User: What surface does this nanobody cover on its target, a cAMP-binding protein from Rhodobacterales?

Target sequence: MLITFSAGDFVYKAQDKPDGAFLIHTGVVEVLSNTGFLLGTLNKGEIFGEIGELLSERRSVSARAKTNCTLMHIEAITLEKKLDECDAALKGILRSLALRLQSADRNYEELWNELQIYKSIKPND

Starting nanobody: QVQLVESGGGLVQAGGSLRLSCAASGRTDSTFLYGWFRQAPGKEREIVGAIEDRFGFPYYADSVRGRVTISRDYAQNTVYLQMNSLKPEDTAVYYCAAQGYSNDYSPLTEAGYDYWGQGTQVTVSS

Modelled complex:
């Protein structure tokens, strides 16, 4: 299940219905907030898109190919099956970490926005 | 820096099942993919499937989809190829191979696999 993307293509956008996760085989993927703020980058061997499947929520972020990418598409049913096999306590821990990551992403963008506002009104020295 | 040793090959009747093993040793912590390849007499070596090492997600070639399963035993550092409903056309030497993180080849191409076992013979009689 290899899928290719050209640099600049969106793998998915924030608020899309999740349809599985992706494993990066080649290339670099950017993670973007709802407003397009760059939250981070992901490289070969990293998985992404799992949060919406784990929390049963729409995509909280966008994913865009920074370079040409080859991704392995991991079907939603495969992820659901692995989660159903988890110990209930472990699954609860994973959901908690996912929620905290989402909160951390929002806080990061808010702090960046606040910094840009302060820089725009600060008198030159 | 990864050594791979296949085992479990042999003679099996058509319709039967066989599990191959690939024992990995050495610098296995830098392996991205383990691949299973096969080469029938007079044919080019072809991919059977691969498994990504960290998460255990497999890929299967269309020619064997639904008949094979690739799995990973982290405790024994071993990769398995379970083959069911075997056909005479599955007769081949089966190779285990490994790909690291430093190249940009897909799991489909043997060019991206830097480490190879010596192979194990599978013969399926009609």
């Amino acid at each position: 299940m290899l899928i290719t993307f050209s640099a600049g293509d969106f793998v998915y956008k924030a608020q899309d219905k999740p349809d599985g996760a992706f494993l990066i085989h080649t290339g670099v993927v950017e993670v973007l907030s709802n407003t397009g703020f760059l939250l981070g980058t992901l490289n070969k061997g990293e998985i992404f898109g799992e949060i919406g499947e784990l929390l049963s929520e729409r995509r909280s972020v966008s994913a865009r190919a920074k370079t040409n990418c080859t991704l392995m598409h991991i079907e939603a049913i495969t992820l659901e099956k692995k989660l159903d096999e988890c110990d209930a306590a472990l699954k609860g821990i994973l959901r908690s970490l996912a929620l905290r990551l989402q909160s951390a992403d929002r806080n990061y963008e808010e702090l960046w926005n606040e910094l840009q506002i302060y820089k725009s009104i600060k008198p030159n020295d | 820096q990864v050594q791979l040793v296949e085992s479990g090959g042999g003679l099996v009747q058509a319709g039967g099942s066989l599990r191959l093993s690939c024992a990995a040793s050495g610098r296995t912590d830098s392996t991205f993919l383990y691949g299973w390849f096969r080469q029938a007499p007079g044919k080019e070596r072809e991919i059977v499937g691969a498994i990504e090492d960290r998460f255990g997600f497999p890929y299967y070639a269309d020619s064997v989809r639904g008949r094979v399963t690739i799995s990973r035993d982290y405790a024994q550092n071993t990769v398995y190829l379970q083959m069911n409903s075997l056909k005479p056309e599955d007769t081949a030497v089966y190779y285990c191979a490994a790909q690291g993180y430093s190249n940009d080849y897909s799991p489909l191409t043997e060019a991206g696999y830097d480490y190879w076992g010596q192979g194990t013979q599978v013969t399926v009689s009609s």

Reply: It covers a patch of strands carrying target L23, H25, T26, G45, I47 and I74, bordered by loop residues L2 and K44 and helix residues T78 and K82. The surface mixes oily side chains with polar and positively charged ones. Every structure and binding outcome here is computed from models, not measured. Numbering runs sequentially along each chain, not by an antibody scheme.

User: What happens with F to L at position 32, in the binder's CDR1?

Reply: The swap is predicted to destabilize the complex greatly. F32 lies against target H25, K44 and G45, while the leucine variant has no reliable modeled placement. A broad, flat ring may cover this spot better than a smaller, branched side chain.

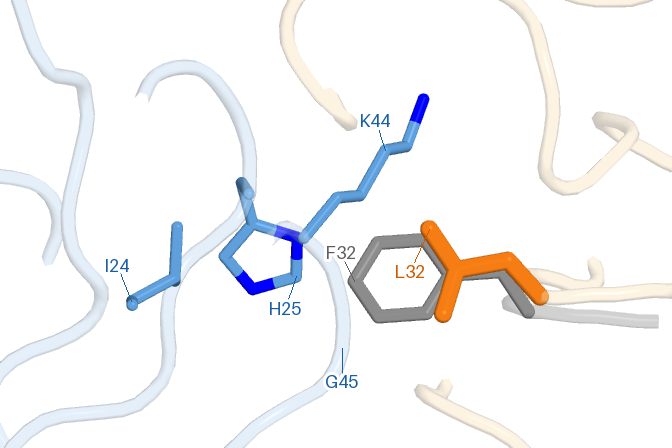
F to L at position 32 near target H25, K44 and G45, with the old side chain gray, the new one orange and target residues blue. Each close-up shows one of several predicted models, with close polar atoms joined by dashes; the description keeps to bonds found in a majority of the models.

User: What about L to F at position 33 in CDR1, R to G at 54 and Y to K at 59 in CDR2, and Y to R at 101 in CDR3?

Reply: Predicted binding is much weaker, and the docking becomes uncertain. Originally, binder L33 grazes target H25, R54 grazes G45, Y59 brushes M1 and M72, and Y101 rests against K44. Arginine beside that lysine could be repelled, but no swap is isolated.

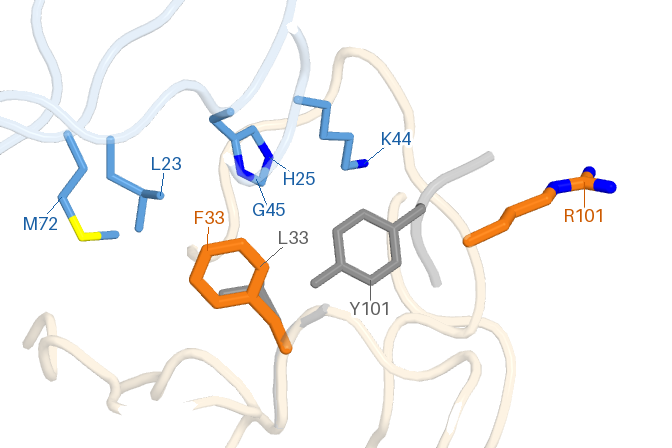
Y to R at 101 and L to F at 33, overlaid on the earlier pose near target L23, H25 and K44.

User: And E to V at position 52, in CDR2?

Reply: The calculation is essentially indifferent. Valine keeps glutamate's contact with target L23 and also reaches M72. An oily side chain looks suited to those neighbors, yet brings no clear gain, so E52 stays.

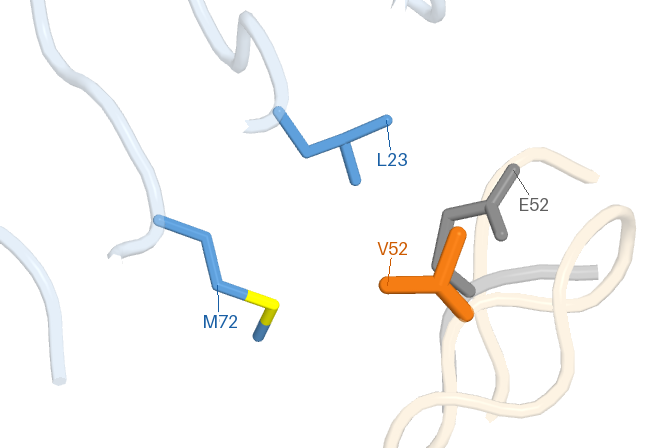
E to V at position 52, with target L23 and M72.

User: Does E to H at position 52 differ?

Reply: Predicted binding is again about level with the running best, still the starting design. Histidine also touches target L23, suggesting that this contact tolerates varied chemistry.

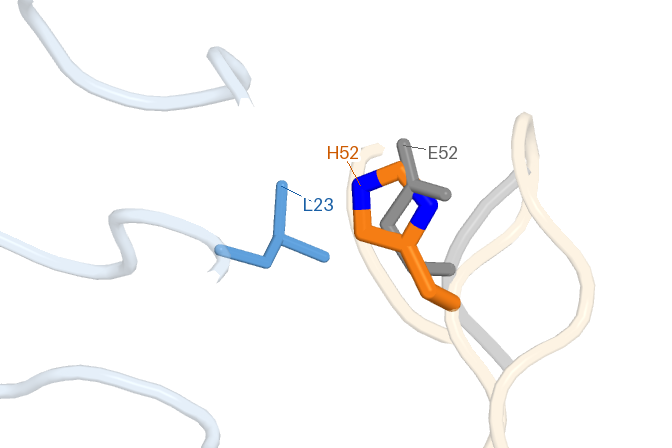
E to H at position 52, with target L23.

User: How do Y to E at position 101 and N to Y at 103 fare, both in CDR3?

Reply: The pair is strongly disfavored by the calculation. In the running best, binder Y101 leans on target K44, and N103 hydrogen-bonds to it through backbone. Glutamate could in principle pair with lysine, but no trustworthy arrangement emerges, and either swap could be responsible.

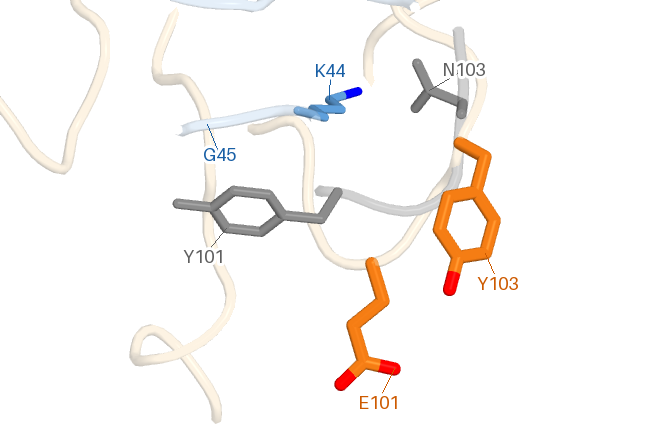
Y to E at 101 and N to Y at 103, overlaid on the earlier pose near target K44 and G45.

User: Suppose CDR2 takes F to T at position 55 and F to H at 57, while CDR3 takes D to H at 104 and P to L at 107?

Reply: That is predicted to destabilize the complex severely, leaving its geometry unresolved. Binder F55 normally covers target L23 and I47, while F57 meets I47, I74, T78 and K82. Binder D104 touches target T26, and P107 touches L2 and H25. Making both phenylalanines more polar plausibly costs hydrophobic packing, though the effects cannot be separated.

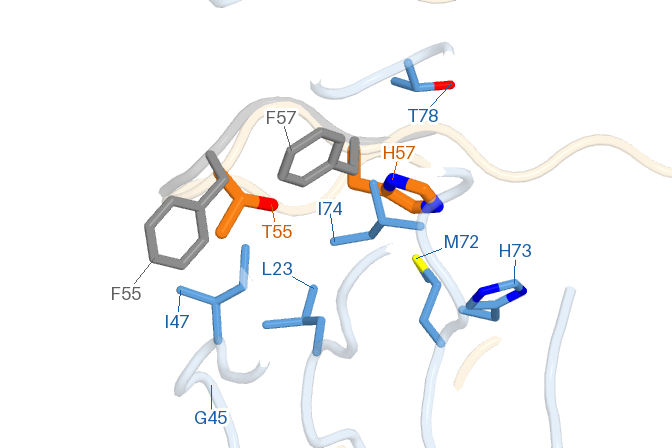
F to H at 57 and F to T at 55, overlaid on the earlier pose near target L23, I47 and I74.

User: What of F to L at position 57, with Y to N at 101, D to G at 104 and Y to I at 105 in CDR3?

Reply: Predicted binding is far weaker, with no dependable model of the complex. The swaps alter the ring beside target I47 and I74, the residues touching K44 and T26, and binder Y105, which makes a backbone hydrogen bond to target H25. Leucine stays oily but may fill less space; its share of the loss is unknown.

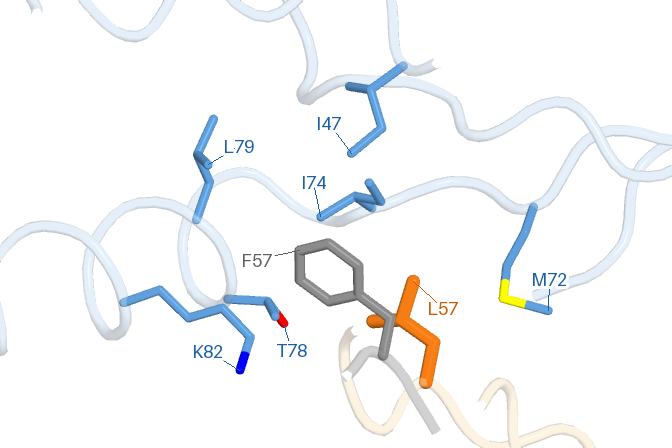
F to L at position 57, with target I47, I74, T78 and K82.

User: And F to Y at position 32, F to W at 55, F to H at 57 and N to G at 103?

Reply: The calculation heavily disfavors this variant and cannot place it with confidence. The rings that met target H25, L23 and I47 stay aromatic but change in size or polarity, and glycine may loosen the backbone bonded to K44. Aromatic character alone does not appear sufficient.

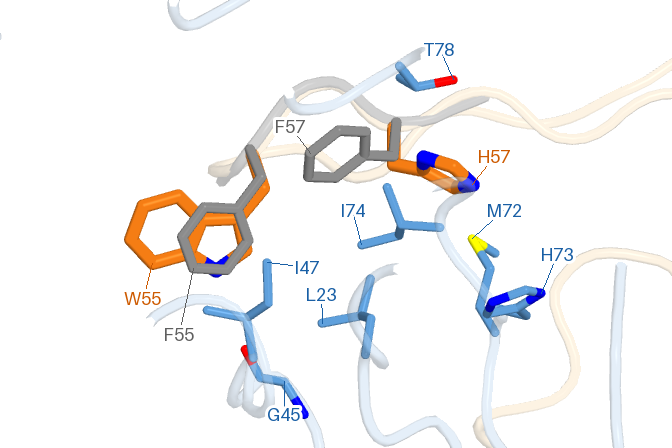
F to W at 55 and F to H at 57, overlaid on the earlier pose near target L23, I47 and I74.

User: What does F to Y at position 57 do by itself?

Reply: Predicted binding is roughly unchanged, so F57 stays. The pose shifts, however: tyrosine sits against target M72, while binder F55 leaves L23 and picks up M72, I74 and K82. Binder Y101 loses target K44, and Y105 loses its bond to H25. The added hydroxyl may fit the original site poorly, with rearrangement compensating.

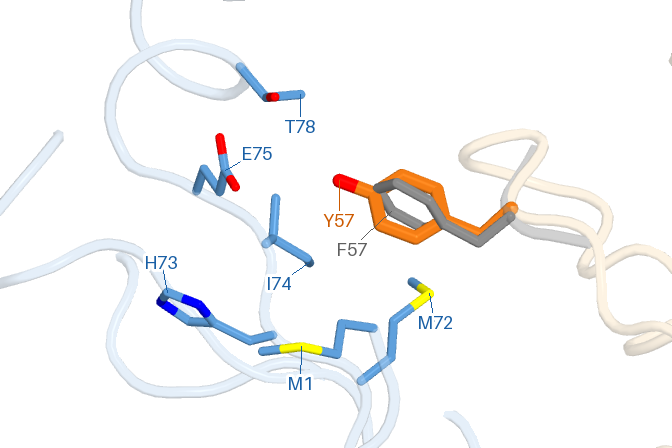
F to Y at position 57, with the old binder overlaid on the new pose near target M72, I74 and T78.

User: How about Y to G at position 105, in CDR3?

Reply: This swap is predicted to stabilize the complex, and it becomes the running best. The backbone hydrogen bond to target H25 disappears, and glycine makes no lasting contact, so the contacts do not explain the gain. Shedding a bulky ring may let the loop settle more comfortably.

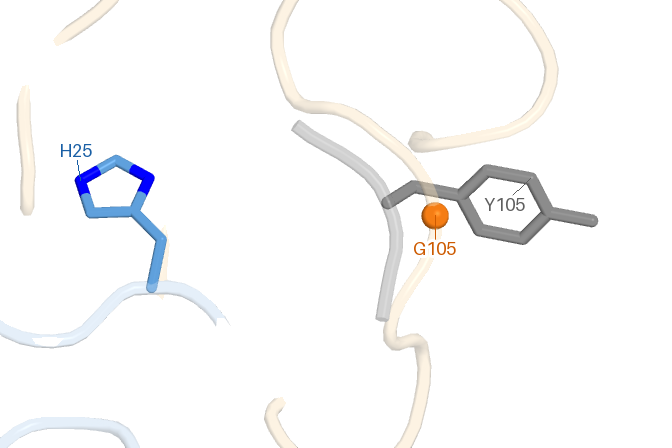
Y to G at position 105, with target H25.

User: On that background, what about E to D at position 52 and P to L at 107?

Reply: Predicted binding is stronger, and both swaps carry forward with G105. The shorter aspartate still touches target L23. Leucine keeps proline's contact with target L2 but not H25. A flexible, oily side chain could suit L2, and removing proline frees the backbone, but neither swap can be credited alone.

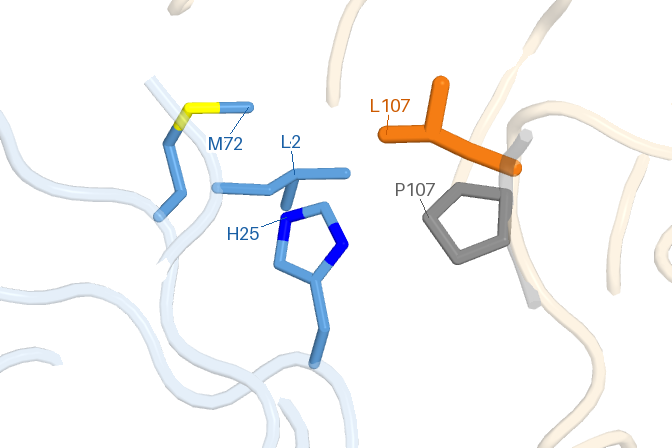
P to L at position 107, with target L2, H25 and M72.

User: What follows from L to F at position 33, Y to K at 59, G to S at 105 and L to T at 108 in CDR3?

Reply: The combination is favored by the calculation and becomes the running best. Binder position 33 extends from target H25 to L23 and M72 as well. Where tyrosine touched M72, K59 also reaches M1 and H73, hydrogen-bonding to the H73 backbone. Neither G105 nor L108 had a steady partner; now S105 brushes target H25 and T108 meets M1.

Elsewhere, the binder's framework I47 gains target M1, Q99 switches its hydrogen bond from K44 to H25, and Y101 gains a backbone bond to K44. Binder F32 loses target L23, and R54 loses a bond to the G45 backbone. Wider coverage around M1 and M72 may explain the gain. F33 and K59 also appeared in a strongly disfavored variant, so context matters.

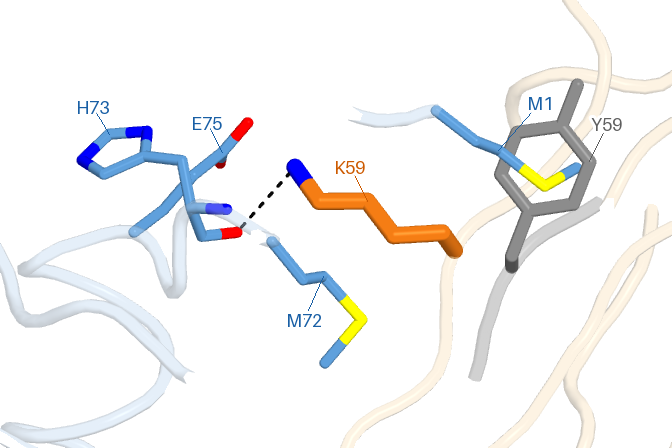
Y to K at position 59, with target M1, M72 and H73.

User: What about L to F at position 107?

Reply: Predicted binding is much weaker. In the running best, leucine touches target L2 and H25; phenylalanine touches M1 and L2. Binder I47 loses target M1, and K59 loses its packing against H73. The larger ring seems to disturb its neighbors' contacts.

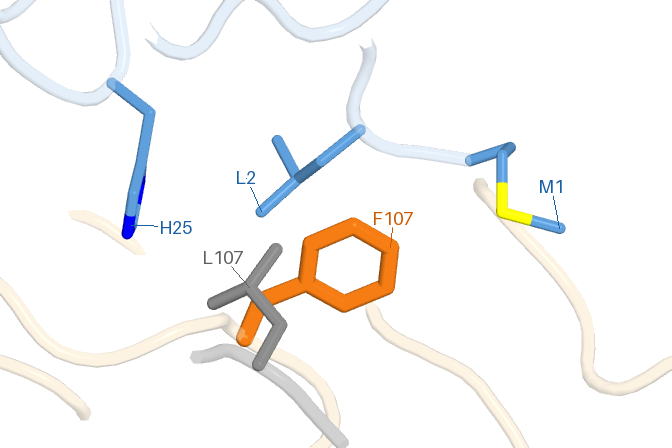
L to F at position 107, with target M1, L2 and H25.

User: And F to H at position 57 alone?

Reply: It is predicted to destabilize the complex sharply, and no credible docking remains. F57 nestles among target I47, I74, T78, L79 and K82. The smaller, polar histidine probably matches this largely oily site poorly.

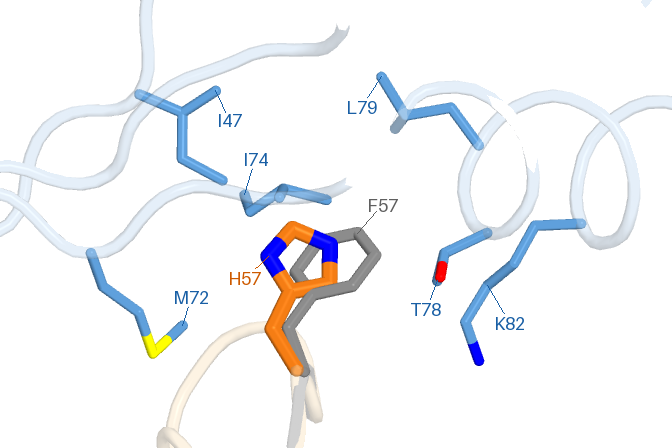
F to H at position 57, overlaid on the earlier pose near target I47, I74, T78, L79 and K82.

User: How do F to Y at position 32, D to F at 52, F to W at 57 and L to P at 107 do together?

Reply: They are strongly disfavored by the calculation, with the binder's placement left in doubt. The swaps add bulk beside target H25, L23 and I47, and restore a rigid proline beside L2. Crowding is plausible, but cannot be assigned to one position.

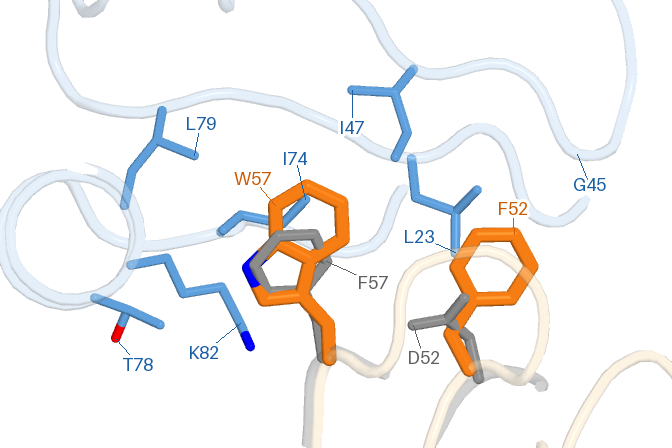
F to W at 57 and D to F at 52, with target L23, I47, I74 and L79.

User: What does T to F at position 108 do?

Reply: Predicted binding is weaker. Threonine sits against target M1, whereas phenylalanine only skims it. Binder I47 and K59 also lose M1, and K59 loses its packing against H73. The ring may be too bulky for this corner.

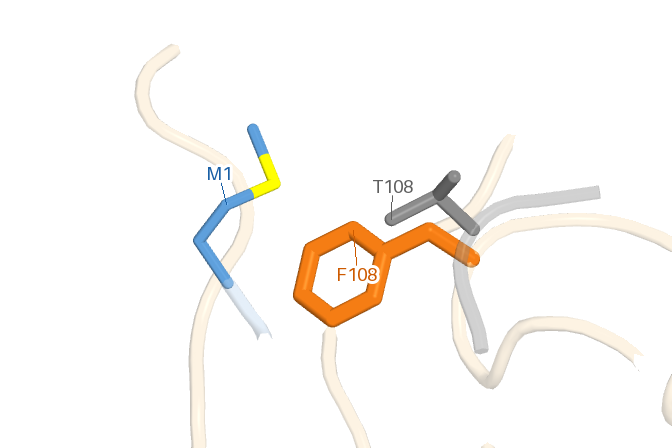
T to F at position 108, with target M1.

User: What about D to H at position 52, K to Y at 59, D to K at 104 and S to K at 105?

Reply: The calculation disfavors them by a wide margin and yields no reliable pose. In the running best, D52 touches target L23, K59 bonds to H73, S105 brushes H25, and D104 touches T26 and forms a salt bridge with K44. Lysine at 104 would turn that attraction into repulsion, one possible cause among several.

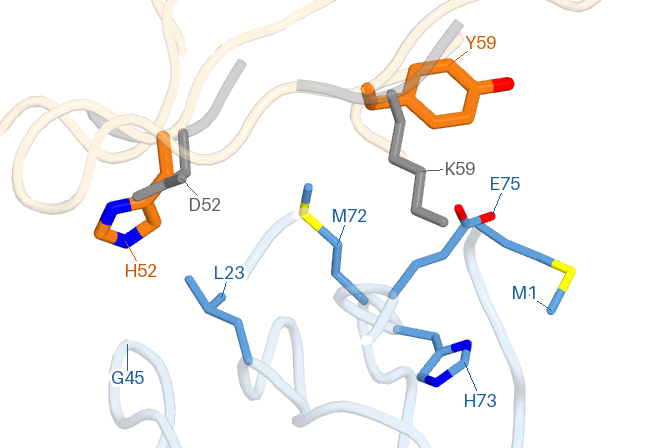
K to Y at 59 and D to H at 52, with target M1, L23, M72 and H73.

User: And F to E at position 57 with D to A at 104?

Reply: Predicted binding is far weaker, and the complex is poorly defined. Glutamate brings charge to the site lined by target I47, I74 and L79, while alanine cannot form the salt bridge with K44. Either could be costly.

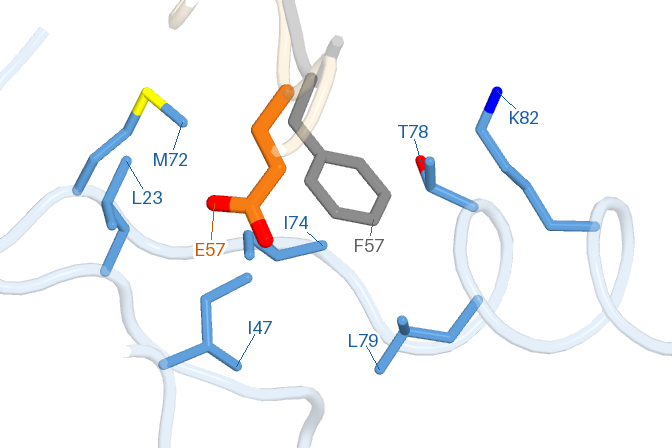
F to E at position 57, overlaid on the earlier pose near target I47, I74, L79 and K82.

User: Which design comes out best overall?

Reply: The variant carrying F33, D52, K59, S105, L107 and T108. Its predicted binding is much stronger than the starting design's, and its interface is modeled confidently.

Final nanobody: QVQLVESGGGLVQAGGSLRLSCAASGRTDSTFFYGWFRQAPGKEREIVGAIDDRFGFPKYADSVRGRVTISRDYAQNTVYLQMNSLKPEDTAVYYCAAQGYSNDSSLTTEAGYDYWGQGTQVTVSS

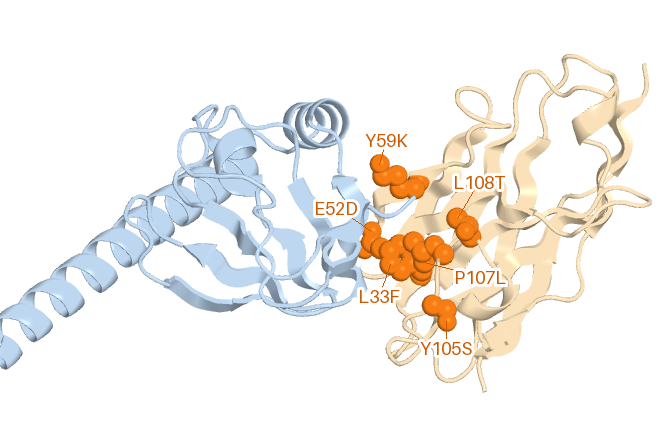
The whole final complex, with the target pale blue, the binder pale orange and side chains that differ from the start as orange spheres.

User: What does this target want from a binder?

Reply: The predictions favor phenylalanine at binder position 32, over target H25, K44 and G45, and at 57, among I47, I74, T78, L79 and K82. Tyrosine at 57 is tolerated, with a shifted pose. Binder F33 and F55 add hydrophobic cover around target L23, though neither is tested alone.

The favored design also has polar partners, supported only by combined swaps or modeled contacts: K59 for the target's H73 backbone, Q99 for H25, and Y101 and an acidic D104 for K44. Position 52 accepts several side chains. The calculation prefers a small residue at 105, leucine at 107 beside target L2, and a compact threonine at 108 beside M1. It argues against leucine at 32, histidine at 57, and bulky phenylalanine at 107 or 108.